# Fitting a Minibinder to a Hydrophobic Helical Surface

The target is an NAD-dependent epimerase/dehydratase domain-containing protein from Cyanobacteriota, possibly a single domain of it: MPQAEAMAQTPSPPGPWSGRRIGITGARGSLGRSLSQSFRQQGADVTGLTHSEPPQHVSADGPDRWVRWSCGEEAQLESCLAELDILVINHGINPQGNQTPEDVDRALEINALSSWRLMQRFERLVAQASDDRPRELWVNTSEAEIQPAISPVYELSKRLIGQLVSLRGANLTPEQRRRLRIRKLVLGPFRSDLNPIGVMTAGFVARQILVMARLNLSLIIVTPNPLTYLLMPLNELGRWTYSKALNRRDR

The starting design is a 68-residue minibinder with three helices: MSEETVERTLEMIKDKIRDFVKSGDPSKLGELAEEIYSILTSNFPPEELGDALLLVVIALDEVKEEFS

Predicted structure:
């Protein structure tokens, strides 16, 4: 009976993300928690990167651990970033209808420039790594890159980071692409608190992101708006083609 | 959606994207959008268009790899 007892205690097969070390900014938000939970349920080790005071204890619906950082002080993450297989840049703010100069500055800083600096740091750390282990950079931009969104300031900031991500992705050399995959997450609106059941929850969106990533897609779109599935790839193609044309002219 | 129709439609979309990339002319992006939409609506009924739009994302990735 030892084989029957051993088979009865055999653990489940390793999950699709087993052994992967994931860092997630904005991990306290609804999508950040849902991504953390989905990654952990599928075998990954998740570090939440937060600018707020970390929770007193680790929960099942969040990261395995927390690291504190502040926008503008991205150097605080150097040692953490060096150990990651995947960095998910997911933090941001929404000024709603506020459009003061301070609101614009904060939105551009947090939603675009801080994310851009994290991208550059992660790219440098990947280039300096002693092994050839492929790593990934996932950047949450928004359907707001090509559709009206919530507020003009939010939309402006998401268009900026979206174009920066496209620029960087188009200009990676073949050597850089072997070591780093850049993915763009283009997400539509989730169900509001006033409609807690329906088509898209943060949990659903997180699961779809992971499915699409396993399908080898670098442009990951999850939205109830079918026009985005046509317009966003075409917008990316236009950006990519423009970058390639400029490179030919510089020769 | 039949597998044969999906594969044929994907290749049709990829051919249009290849032509656009070879042209190097960003101003043709609107024409490309119209061509892709026509391909999708000609090959899939309205109730399947949502799923069929994923073919655009797949085609983009595959063509970009060809030109990498």
């Amino acid at each position: 009976m030892p084989q029957a007892e051993a088979m009865a205690q055999t653990p489940s097969p390793p999950g699709p993300w087993s052994g992967r070390r994931i860092g997630i900014t904005g991990a306290r938000g609804s999508l950040g928690r849902s991504l953390s939970q989905s990654f952990r349920q599928q075998g990954a080790d998740v570090t939440g990167l937060t600018h707020s005071e970390p929770p007193q204890h680790v929960s099942a619906d969040g990261p395995d651990r927390w690291v504190r950082w502040s926008c503008g002080e991205e150097a605080q993450l150097e040692s953490c970033l060096a150990e990651l297989d995947i960095l998910v840049i997911n933090h941001g703010i929404n000024p709603q209808g506020n459009q003061t100069p301070e609101d614009v500055d904060r939105a551009l800083e947090i939603n675009a420039l801080s994310s851009w600096r994290l991208m550059q740091r992660f790219e440098r750390l990947v280039a300096q790594a002693s092994d050839d282990r492929p790593r990934e950079l996932w950047v949450n931009t928004s359907e707001a890159e090509i559709q009206p969104a919530i507020s003009p300031v939010y939309e402006l900031s998401k268009r900026l980071i979206g174009q920066l991500v496209s620029l960087r992705g188009a200009n990676l050399t073949p050597e850089q692409r072997r070591r780093l995959r850049i993915r763009k997450l283009v997400l539509g609106p989730f169900r509001s608190d006033l409609n807690p059941i329906g088509v898209m929850t943060a949990g659903f969106v997180a699961r779809q992101i992971l499915v699409m990533a396993r399908l080898n897609l670098s442009l990951i779109i999850v939205t109830p708006n079918p026009l985005t599935y046509l317009l966003m790839p075409l917008n990316e193609l236009g950006r990519w083609t423009y970058s390639k044309a400029l490179n030919r002219r510089d020769r | 959606m039949s597998e044969e129709t999906v594969e044929r439609t994907l290749e049709m979309i990829k051919d249009k994207i290849r032509d656009f990339v070879k042209s190097g002319d960003p101003s043709k992006l609107g024409e490309l959008a119209e061509e892709i939409y026509s391909i999708l609506t000609s090959n899939f009924p309205p109730e399947e268009l949502g799923d069929a739009l994923l073919l655009v994302v797949i085609a983009l990735d595959e063509v970009k790899e060809e030109f990498s």

The site is a largely hydrophobic helical stretch of the target, from Pro226 to Tyr242, together with nearby Leu217, Ser218 and Leu219. Residues numbered up to 68 below are the binder's, and all higher numbers are the target's. Every structure and outcome here reflects a computer prediction, with nothing measured at the bench.

## Step 1

Q: What happens with Val56Tyr + Lys64Leu, both in binder helix 3?

A: The pair scores below the start, which remains the running best. Originally, Val56 rests against target Leu230 and Pro233, and Lys64 lies along Trp240. The variant cannot be placed reliably, so its contacts are unknown. Tyrosine may be too bulky for valine's space, but either edit could be responsible.

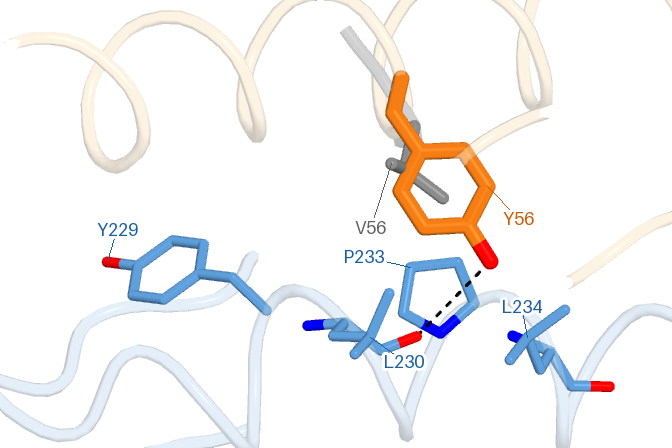
Val56Tyr is shown with the old side chain gray, the new one orange, and target Tyr229, Leu230, Pro233 and Leu234 blue. In every panel, a dashed line is a polar contact in that particular model; the text counts only contacts that most of the models share.

## Step 2

Q: How does Leu53Val + Asp61Leu fare on the same helix?

A: The calculation disfavors it. Leu53 meets target Pro226 and Tyr229, while Asp61 hydrogen-bonds to the Ser218 backbone. Valine has less reach, and a leucine side chain cannot form that bond, but no dependable arrangement emerges to show which matters.

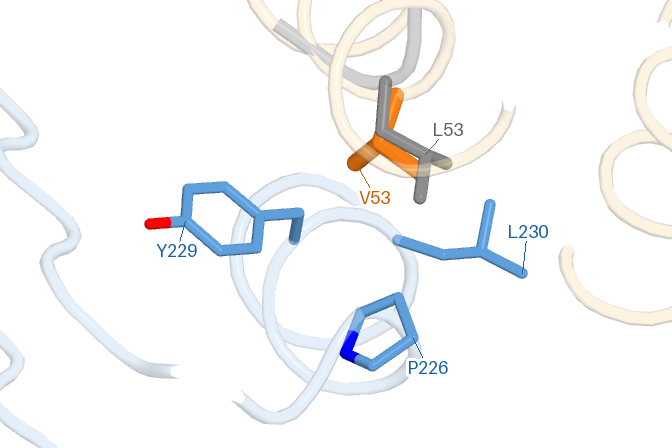
Leu53Val is shown beside target Pro226, Tyr229 and Leu230.

## Step 3

Q: What about aromatic rings in helices 2 and 3, Leu32Trp + Lys64Phe?

A: This is expected to be a weaker binder than the running best. The original residues touch target Leu234 and Trp240, respectively. Phenylalanine might seem a natural partner for tryptophan, yet the modelled complex is too uncertain to locate either new ring.

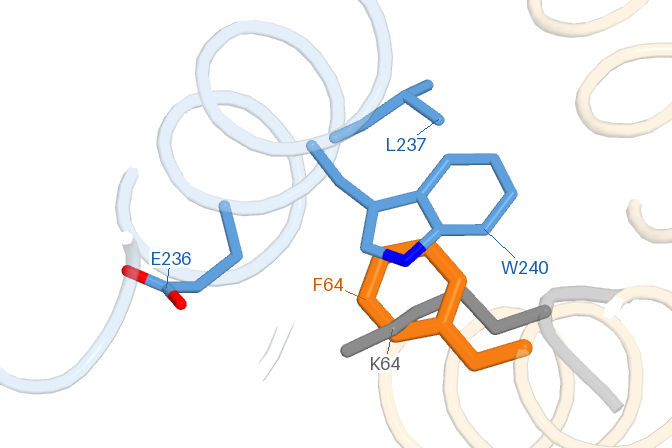
Lys64Phe appears with target Glu236, Leu237 and Trp240.

## Step 4

Q: Where does Val56Tyr + Ser68Tyr rank?

A: By the score, it is inferior to the running best. Val56 contacts target Leu230 and Pro233, whereas the terminal Ser68 only grazes Arg177. The edited binder again finds no trustworthy placement. Sharing Val56Tyr with step 1 casts suspicion on that edit, though it is not tested alone.

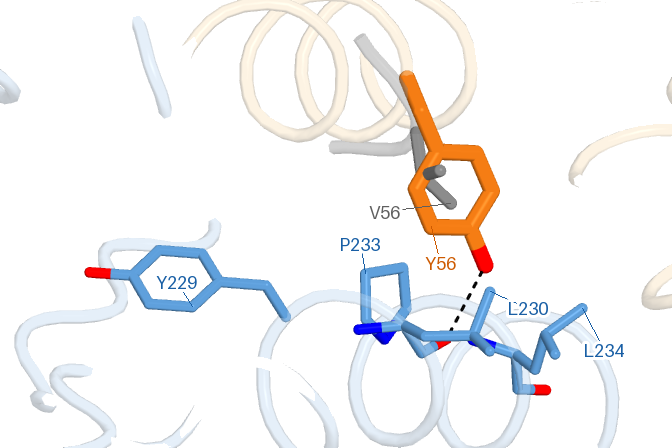
Val56Tyr is drawn among target Tyr229, Leu230, Pro233 and Leu234.

## Step 5

Q: What follows from Val21Thr + Leu53Trp, in helices 1 and 3?

A: The variant scores about level with the running best and is not kept. Threonine, shaped much like valine, preserves the contact with target Trp240. Trp53 retains Pro226 and Tyr229 and also reaches Leu230, so there appears to be room for a large ring here.

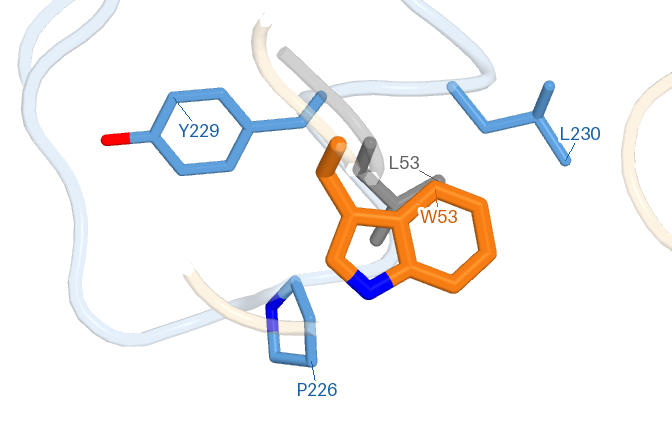
Leu53Trp is shown with target Pro226, Tyr229 and Leu230.

## Step 6

Q: And if two leucines become charged, with Leu29Asp + Leu53Lys?

A: The calculation has no clear preference, so the start stays. In helix 2, Asp29 only brushes target Leu234, which leucine contacted fully. Lys53 keeps Tyr229 but loses Pro226, and binder Val56 loses Leu230. Lysine's long carbon chain may partly substitute for leucine, but the contacts do not explain why these losses cost so little.

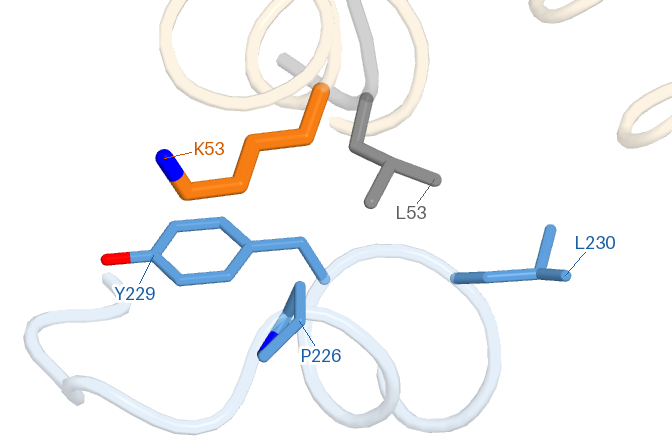
Leu53Lys appears beside target Pro226, Tyr229 and Leu230.

## Step 7

Q: What does Pro26Val + Leu60Val do?

A: It scores far above the start, and both edits enter the new running best. Pro26, in the loop after helix 1, has no consistent target partner, whereas Val26 nestles against Gly238, Thr241 and Tyr242. Glycine's lack of a side chain may leave a hollow that suits valine.

In helix 3, Val60 keeps leucine's partners, Pro233 and Leu237. Elsewhere, binder Val56 gains Leu234, while Ile36 loses Leu230 and Leu53 loses Tyr229. The new loop contact is a plausible cause, but a shorter residue 60 may also help the binder settle.

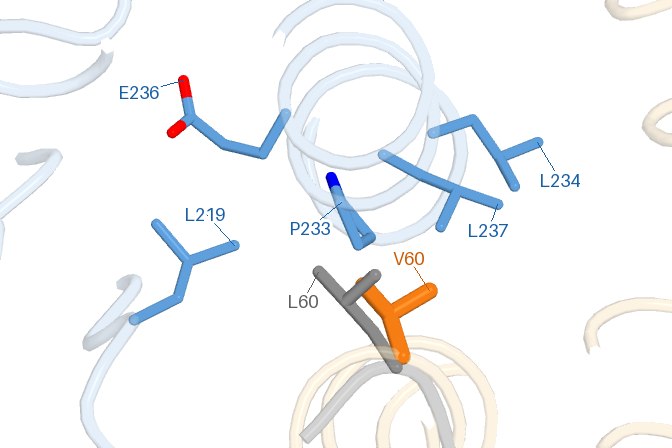
Leu60Val is drawn with target Leu219, Pro233, Leu234, Glu236 and Leu237.

## Step 8

Q: How do the conservative edits Ile17Leu + Asp61Glu compare?

A: They are favored by the calculation and carried forward. Leu17, in helix 1, still meets target Leu237. In the running best, Asp61 lies against Leu217 and Ser218 and hydrogen-bonds to the Ser218 and Leu219 backbone. Glu61 trades the Leu219 bond for another to Ser218 and forms a salt bridge with Arg181, probably through its longer reach.

Binder Phe20, Val21 and Ile36 also gain Gly238, Leu237 and Leu230, respectively, while Val57 loses Leu219. Neither edit can take sole credit.

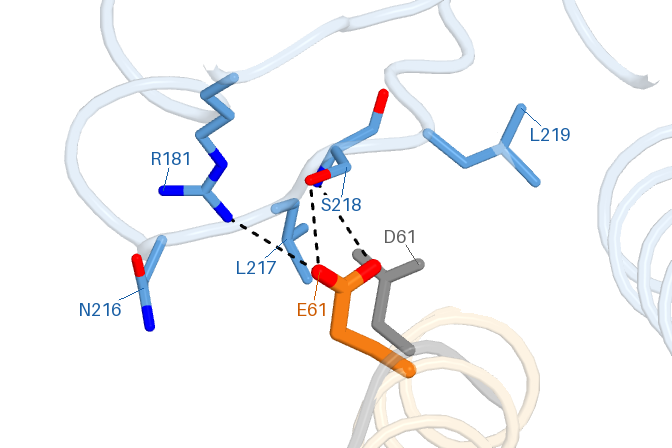
Asp61Glu is shown with target Arg181, Asn216, Leu217, Ser218 and Leu219.

## Step 9

Q: What comes of Leu53Thr + Val56Phe, a helical turn apart?

A: The design is expected to be a much weaker binder than the running best. Leu53 now spans target Pro226, Tyr229 and Leu230, but threonine merely skims Tyr229. Phe56 adds Leu230 to valine's Pro233 and Leu234. Binder Leu29 and Ala33 gain contacts while Val21, Val26 and Ile36 lose some, suggesting that the ring may shift the whole binder.

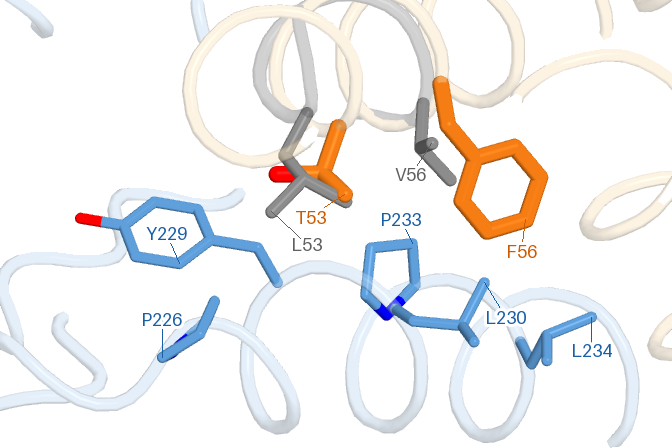
Val56Phe + Leu53Thr appears with target Pro226, Tyr229, Leu230, Pro233 and Leu234.

## Step 10

Q: Suppose one valine shrinks and another grows, with Val56Ala + Val60Arg?

A: The result scores below the running best. Ala56 gives up valine's fit against target Pro233 and Leu234, only glancing off Tyr229 and Pro233. Arg60 keeps Pro233 and Leu237, adds Leu219 and hydrogen-bonds to Ser218. Binder Leu53 loses Tyr229, and Lys64 loses Leu237. The new bond may not repay the lost packing and a charge in greasy surroundings.

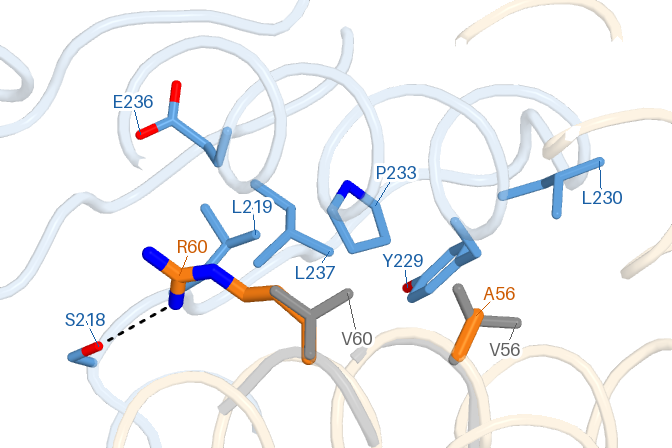
Val60Arg + Val56Ala is shown near target Ser218, Leu219, Tyr229, Pro233 and Leu237.

## Step 11

Q: Where does Leu17Arg + Ala33Leu land?

A: It is far inferior to the running best by the score. Arg17 still meets target Leu237, and Leu33, in helix 2, turns alanine's faint contacts with Leu230, Leu231 and Leu234 into full ones. Binder Val56 loses Leu234. The contacts alone hardly explain the drop, though a partly buried charge or crowding by leucine could.

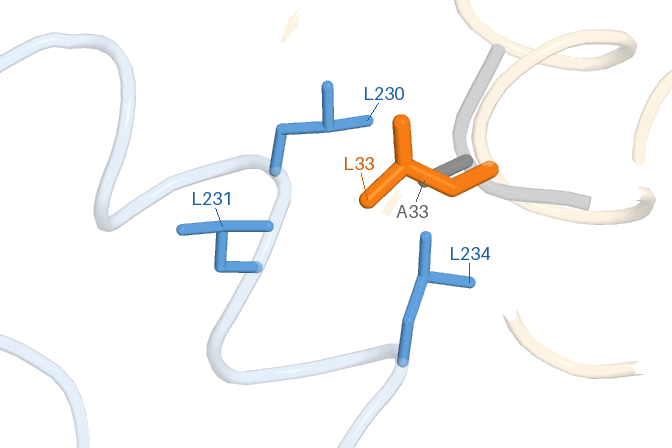
Ala33Leu is drawn beside target Leu230, Leu231 and Leu234.

## Step 12

Q: How does helix 2 respond to Leu29Gln + Ile36Lys?

A: The calculation strongly disfavors the pair. Leu29 and Ile36 both cover target Leu234, and Ile36 also meets Leu230. Their replacements make only marginal contact, Gln29 with Leu234, Asn235, Gly238 and Arg239, and Lys36 with Leu230 and Leu234. Since step 6 tolerates aspartate at 29, Lys36 is the likelier problem, although the background differs.

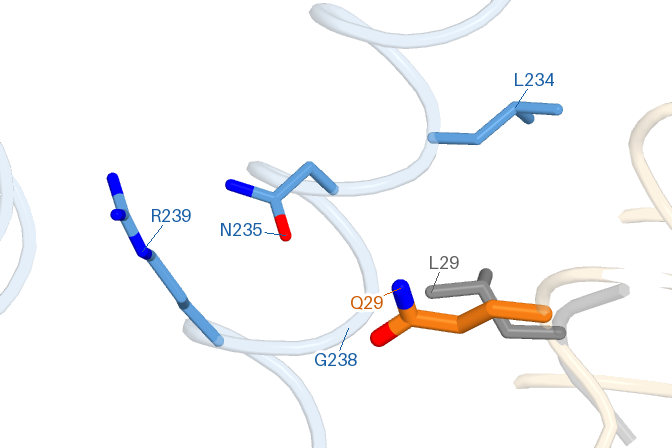
Leu29Gln appears with target Leu234, Asn235, Gly238 and Arg239.

## Step 13

Q: What about Phe20Asn + Val21Leu in helix 1?

A: This variant scores below the running best. Phe20 lies across target Leu237, Gly238 and Thr241, whereas the small, polar Asn20 finds no lasting partner. Leu21 keeps Leu237 but swaps Trp240 for Thr241. Binder Ala33 and Val57 gain contacts, but Leu17 loses Leu237, and Val26 loses Gly238 and Tyr242. The ring may support this whole corner.

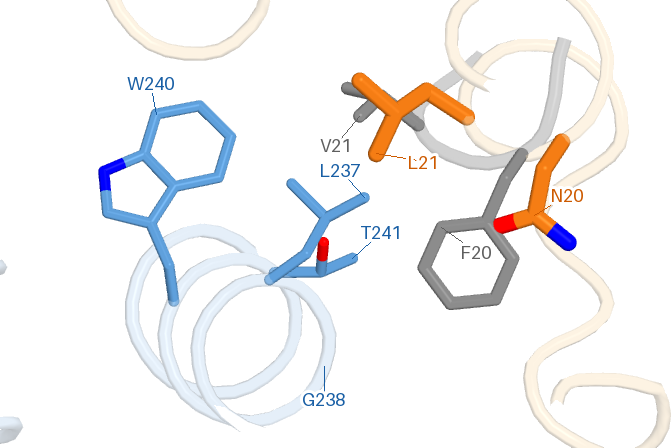
Val21Leu + Phe20Asn is shown with target Leu237, Gly238, Trp240 and Thr241.

## Step 14

Q: What if Val56Phe + Glu61Leu makes helix 3 more hydrophobic?

A: A much weaker binder than the running best is expected. Phe56 again adds target Leu230. Leu61 touches Leu217 and Leu219 but forfeits the Ser218 hydrogen bonds and Arg181 salt bridge. Binder Val21 loses Trp240, and Val26 loses Gly238. Both crowding and missing polar bonds may contribute.

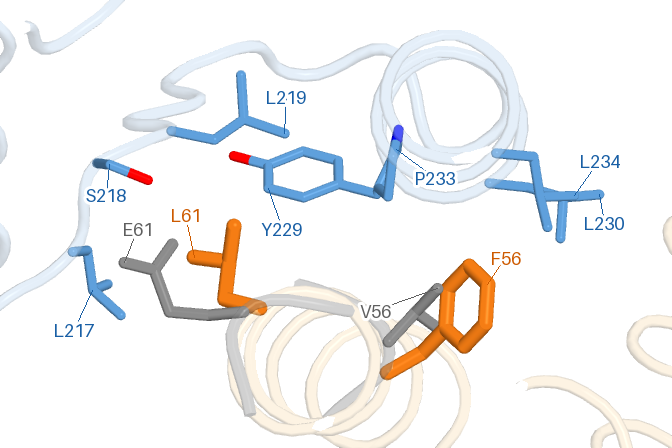
Glu61Leu + Val56Phe is drawn near target Leu217, Ser218, Leu219, Leu230, Pro233 and Leu234.

## Step 15

Q: How does Ile36Val + Lys64Gln fare?

A: The pair is superior by the score and joins the running best. Val36 keeps isoleucine's contacts with target Leu230 and Leu234. Gln64 stays against Trp240 but lets go of Leu237, and binder Val57 regains Leu219. A smaller side chain or the removal of a charge may ease the fit, though the contacts give no clear reason.

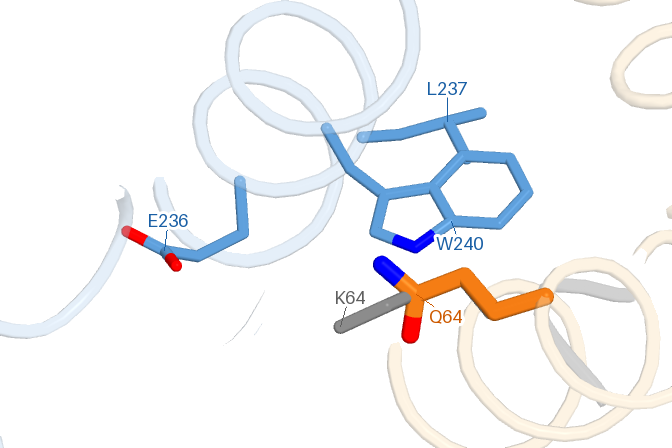
Lys64Gln appears beside target Glu236, Leu237 and Trp240.

## What this target wants

The overall best carries Ile17Leu + Pro26Val + Ile36Val + Leu60Val + Asp61Glu + Lys64Gln and scores far above the start: MSEETVERTLEMIKDKLRDFVKSGDVSKLGELAEEVYSILTSNFPPEELGDALLLVVIAVEEVQEEFS

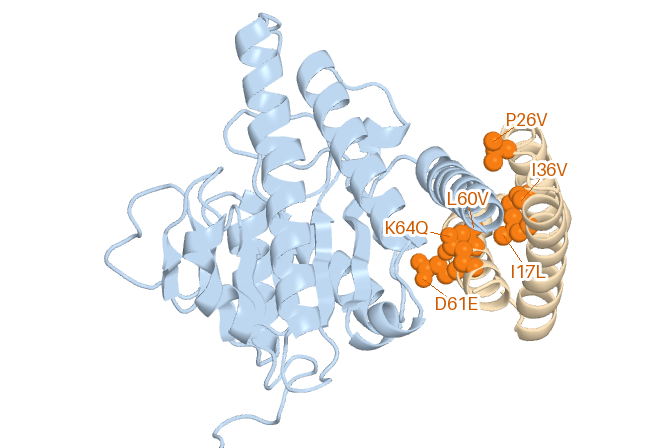
The final complex shows the target in pale blue and the binder in pale orange, with side chains that differ from the start as orange spheres.

The predictions favor a broad hydrophobic face with carefully sized side chains. Binder Leu17, Phe20, Val21 and Val60 surround target Leu237, and Val26 extends the interface to Gly238, Thr241 and Tyr242. Leu29, Leu32, Val36 and Val56 cover Leu234, Val57 meets Leu217 and Leu219, and Gln64 and Phe67 rest against Trp240. Position 53 seems more permissive, with tryptophan and lysine tolerated in their pairs.

At 61, the calculation favors an acidic side chain that hydrogen-bonds to the target backbone around Ser218. The Arg181 salt bridge is absent from the final model, so it looks less dependable.

The disfavored variants suggest avoiding aromatics or alanine at 56, leucine at 61, short side chains at 53, loss of the ring at 20, and positive charge at 17, 36 or 60. Added bulk at 32 or 33 and hydrophobic replacements at 64 are also suspect. Because every edit comes with a partner, each preference remains an inference.